Tuning an antibody Fv against a Synechococcus DUF1257 protein

Our target is a DUF1257 domain-containing protein from an unclassified Synechococcus.

Target sequence: MFDKAGIQTVSHLSILPTALTDLDRLASVLVAQGYRVEREGRLIGFAGESLRFDLKATSCAGIHFAWRRSASGPQLELIADLERQGASDTYQPRLQRILRLYALSQALDEVEASPALKDVCAC

Starting antibody Fv, numbered sequentially along each chain: VH: QVQLVQSGGGLVQPGGSLRVSCAASGFTSGYSIMDWVRQAPGKGFEWVGRSLLLGNRITTEYAASVRGRFTISRHTSEDLLYLELNTVKTEDTAVYFCARPVNISASTSDDDGEVLIWGQGTMVTVSS VL: DIQMTQSPSSVSASVGDRVIITCRASQGIYDFLAWYQQKPGRAPRLLIYDANYLQSGVPSRFSGRGSGTEFTLTINSLQPEDFATYYCQQDDRAPWTFGGGTKVEIK

The structures and binding outcomes here are all computational estimates, and none has been measured.

1. We begin with L to M at position H:54, and the candidate is a far poorer predicted binder than the start. H: and L: mark the antibody's heavy and light chains, while target residues have no prefix. The leucine, in CDR-H2, rests against helical target residues L101, L104 and S105. With methionine, no reliable bound arrangement emerges. Both are hydrophobic, so leucine's compact, branched shape may be what matters. We keep it.

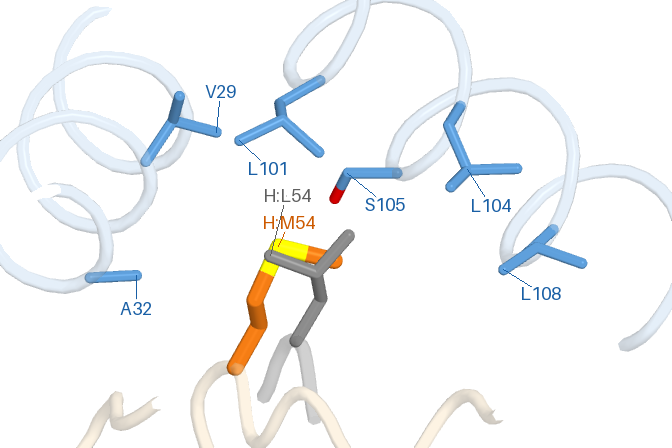
L to M at H:54 near target L101, L104 and S105, with the old side chain gray, the new one orange and target residues blue. Here and below, any dashes link polar atoms that lie close in one sampled model; the text goes by what most predictions agree on, which may be fewer bonds.

2. Next comes L to E at position H:52, also in CDR-H2, which is computed to be strongly unfavorable. This leucine only grazes target L101 and L104, yet with glutamate the antibody's placement becomes uncertain. A charge beside two leucines probably gives up water without gaining a partner. The starting design stands.

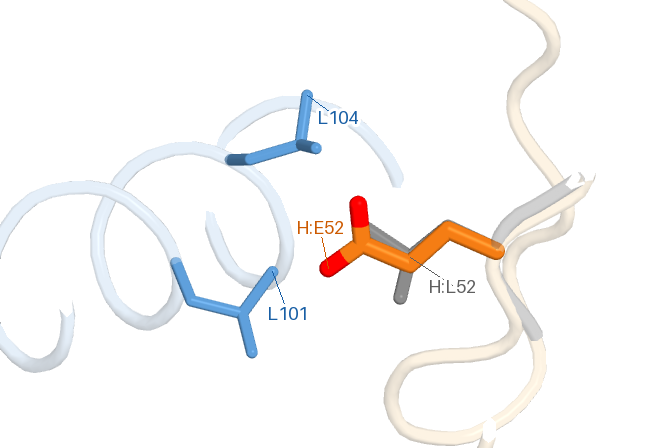
L to E at H:52, overlaid on the earlier pose, with target L101 and L104.

3. In CDR-L1, F to V at position L:32 gives a much poorer predicted binder. The phenylalanine lies across target T90, P93, R94 and R97, about two turns of helix. Valine is probably too short to cover that surface, and the complex can no longer be modelled with confidence. Phenylalanine stays.

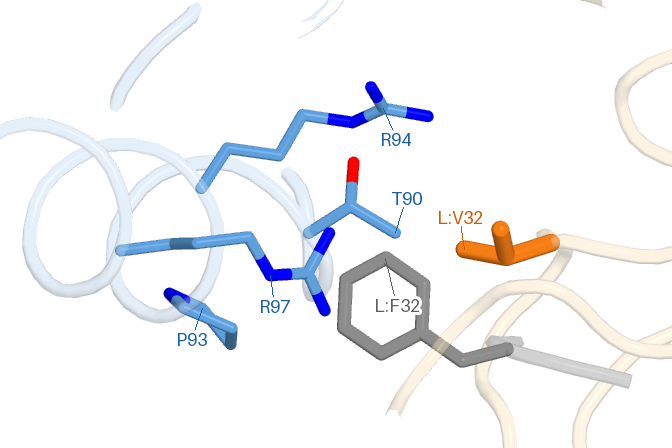
F to V at L:32, with target T90, P93, R94 and R97.

4. Moving to CDR-H3, N to D at position H:103 is computed to be highly unfavorable. The asparagine just brushes target Q33, while the aspartate candidate has no dependable pose. So light a contact hardly explains the loss. Since the two residues are similar in shape, we might suspect the added charge or the missing hydrogen-bond donor. We retain asparagine.

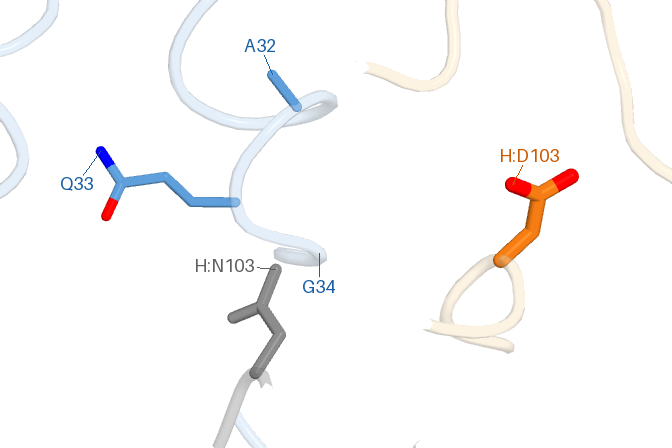
N to D at H:103, overlaid on the earlier pose, with target A32, Q33 and G34.

5. With S to D at position H:32, in CDR-H1, we have a far poorer predicted binder. The serine sits against target A32, and replacing it leaves the binding geometry unresolved. Alanine's methyl group offers nothing to a carboxylate, so a larger, charged side chain is plausibly hard to accommodate. The start remains the best design so far.

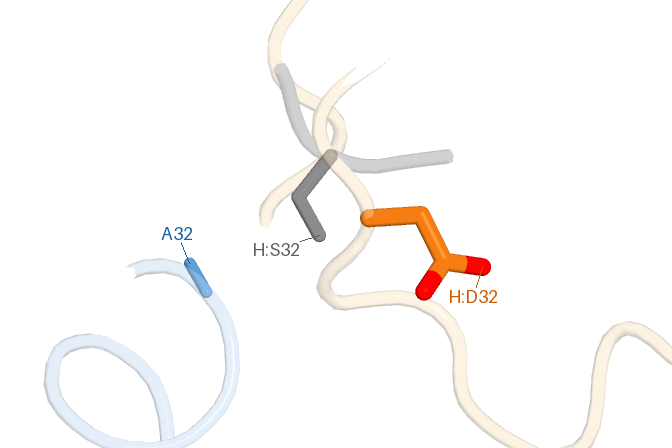
S to D at H:32, beside target A32.

6. Now take Y to A at position L:30, in CDR-L1. Predicted binding is about the same. Alanine still touches target P93, as tyrosine does, suggesting that the ring is dispensable. Nearby, L:D31 gains a salt bridge to target R94, while L:F32 loses contact with target T90, and these effects may offset each other. The change is not carried forward.

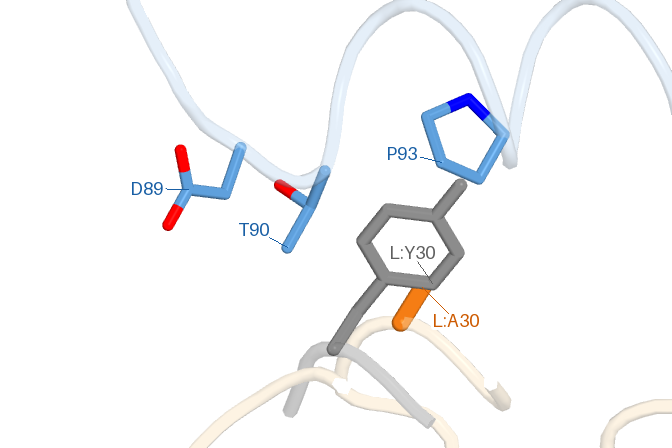
Y to A at L:30, with target D89, T90 and P93.

7. Back in CDR-H2, G to R at position H:55 is computed to be favorable. Glycine has no consistent contact, whereas arginine reaches the helix carrying target R25 and S28 and lies against both. Notice that this brings two positive charges close together. The added packing apparently outweighs any repulsion, and this candidate becomes the best design so far.

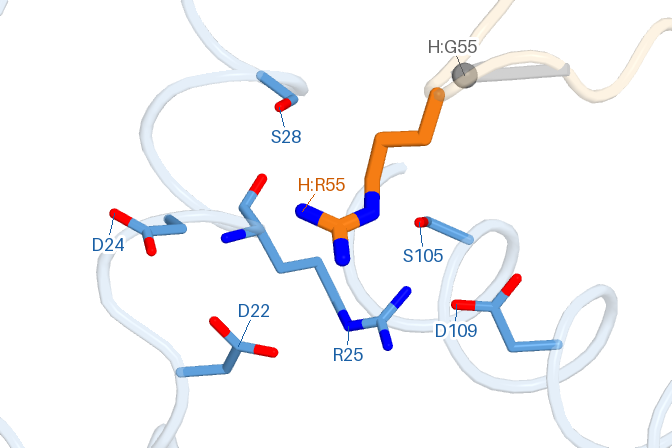
G to R at H:55, with target residues including D24, R25 and S28.

8. On that background, F to L at position L:32 makes a much poorer predicted binder. Where phenylalanine covers target T90, P93, R94 and R97, leucine yields no trustworthy model of the complex. Together with valine, this suggests that hydrophobicity alone is insufficient. A broad aromatic face may better suit the proline ring and the arginine side chains. We leave L:F32 in place.

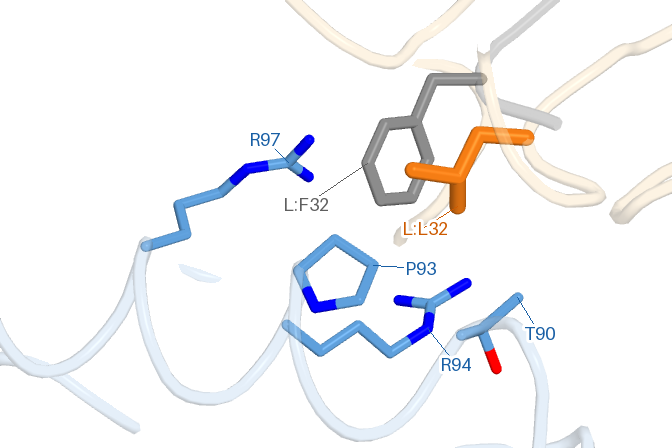
F to L at L:32, with target T90, P93, R94 and R97.

9. The candidate with Y to N at position H:31, in CDR-H1, is a better predicted binder. Tyrosine has no lasting contact, but asparagine hydrogen-bonds to target S28 and fits against S28 and A32. The pose also shifts. H:N103 now meets target G34 and hydrogen-bonds to the backbone of target V31 and Y35, while H:I104 leaves target Q33. The benefit may come from both the local bond and this wider resettling. We carry H:N31 forward alongside H:R55.

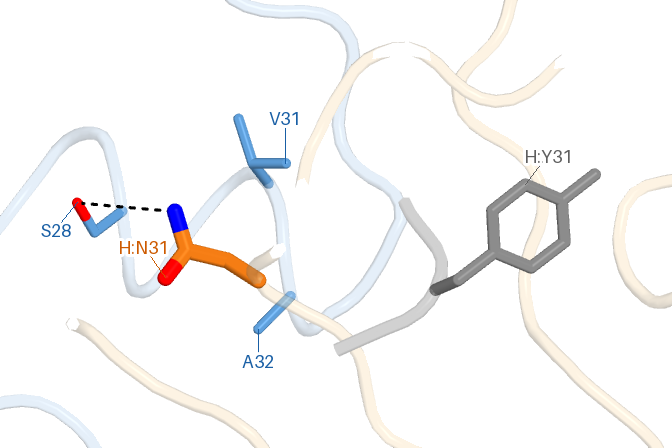
Y to N at H:31, with the old binder overlaid on the new pose beside target S28, V31 and A32.

10. In CDR-H3, S to G at position H:105 is computed to be roughly neutral. Serine and glycine each make only glancing contact with R36, on a target strand, so the hydroxyl seems to contribute little. We stay with serine.

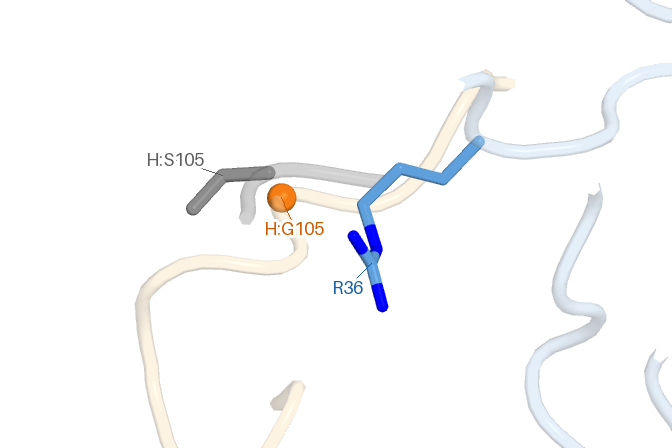
S to G at H:105, beside target R36.

11. In the same loop, V to R at position H:102 produces a poorer predicted binder. Either residue only skims target G34. The difference appears next door, where H:N103 loses its packing against G34 and its hydrogen bond to the backbone of target Y35. The long, charged side chain may disturb how the loop presents that asparagine. Valine is retained.

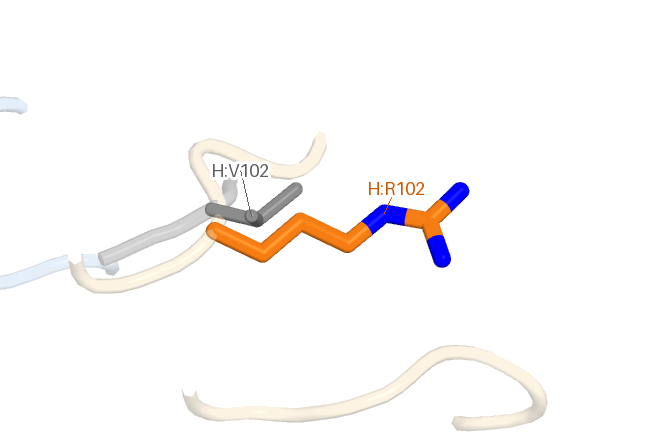
V to R at H:102, with no target residue close enough to draw.

12. Changing N to G at position H:56 leaves predicted binding essentially level. Neither residue at this CDR-H2 site engages the target consistently, which fits the lack of effect. The best design so far keeps its asparagine.

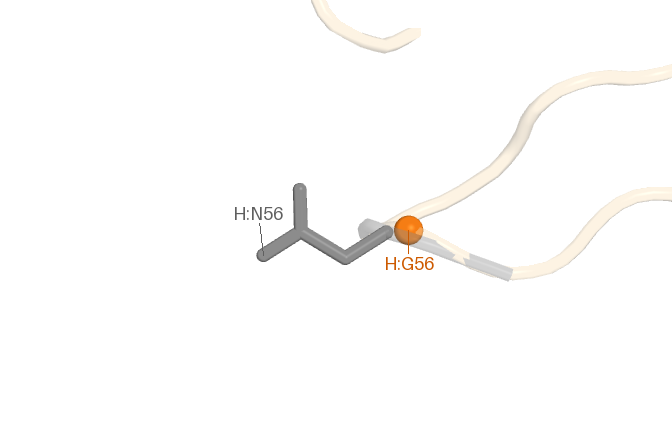
N to G at H:56, with no target residue within drawing range.

13. One residue along, R to P at position H:57 is computed to be strongly unfavorable. The arginine lies against target L108 and E112 and forms a salt bridge with D109, its long stem and positive tip suiting a partly hydrophobic, partly acidic stretch of helix. With proline, no convincing pose is found. It removes the charge and reach and may also distort CDR-H2, effects we cannot separate here. Arginine stays.

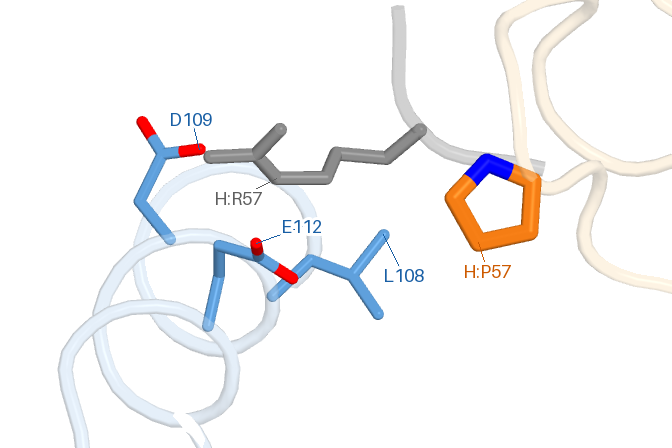
R to P at H:57, overlaid on the earlier pose, with target L108, D109 and E112.

14. With R to Y at position H:55, the candidate is a far poorer predicted binder than the best design so far. Tyrosine keeps the contacts with target R25 and S28, removes the like-charge pairing, reaches target D24 and adds a backbone hydrogen bond to S28. Those local contacts do not explain the outcome. Elsewhere, however, H:L54 loses target S28 and H:N103 loses target G34, so fitting the ring may compromise the wider interface. We keep arginine.

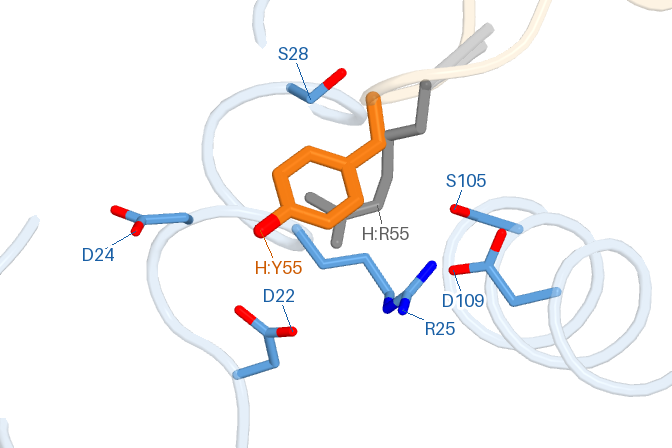
R to Y at H:55, with target residues including D24, R25 and S28.

15. In CDR-H3, I to P at position H:104 is computed to be favorable. Isoleucine contacts target R36 and C60. Proline keeps both and adds target Y35 and S59, where strands meet loops. Its compact ring may fit this surface more closely, and its restricted backbone may steady the antibody loop. We adopt the change.

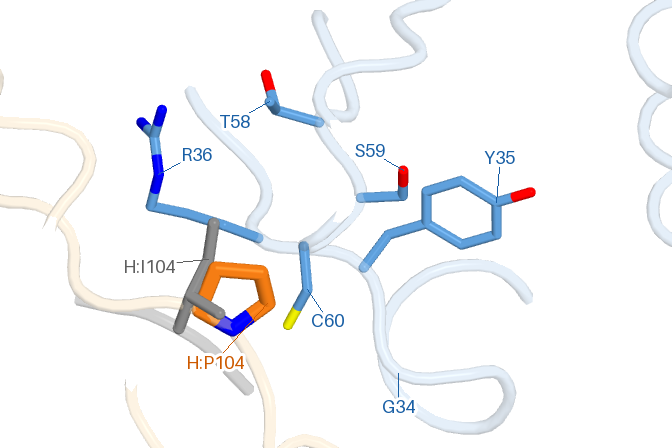
I to P at H:104, with target residues including Y35, R36, S59 and C60.

The best design overall combines G to R at position H:55, Y to N at position H:31 and I to P at position H:104. It is a far better predicted binder than the start, although confidence in its modelled interface is moderate.

Final sequence: VH: QVQLVQSGGGLVQPGGSLRVSCAASGFTSGNSIMDWVRQAPGKGFEWVGRSLLLRNRITTEYAASVRGRFTISRHTSEDLLYLELNTVKTEDTAVYFCARPVNPSASTSDDDGEVLIWGQGTMVTVSS VL: DIQMTQSPSSVSASVGDRVIITCRASQGIYDFLAWYQQKPGRAPRLLIYDANYLQSGVPSRFSGRGSGTEFTLTINSLQPEDFATYYCQQDDRAPWTFGGGTKVEIK

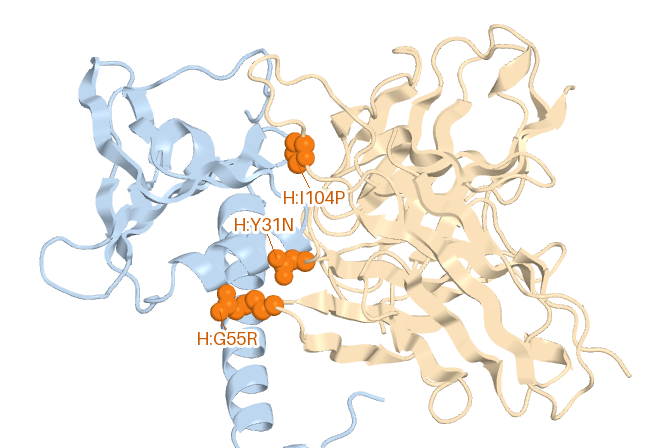
The whole final complex, with the target pale blue, the binder pale orange and side chains that differ from the start as orange spheres.

So what does this target want? Along its helical surface from T90 to E112, the predictions favor an aromatic ring at L:32, leucines at H:52 and H:54 near target L101 and S105, and arginine at H:57 to pair with target D109 and E112. In the final model, L:D50 and L:D92 also form salt bridges with target R94 and R97, respectively, though no candidate tests them.

Around target R25 to A32, the predictions favor arginine at H:55, a compact hydrogen-bonding asparagine at H:31 and a small, neutral serine at H:32. In CDR-H3, they favor asparagine at H:103, bonding to the target backbone, and proline at H:104, against target Y35, R36, S59 and C60. Positions L:30, H:56 and H:105 appear to tolerate the smaller residues tried, without gain.

The predictions argue against acidic residues at H:32, H:52 and H:103, smaller aliphatic residues at L:32, methionine at H:54 and proline at H:57. They also disfavor tyrosine at H:55 and arginine at H:102, both of which keep their own contacts while other residues lose theirs.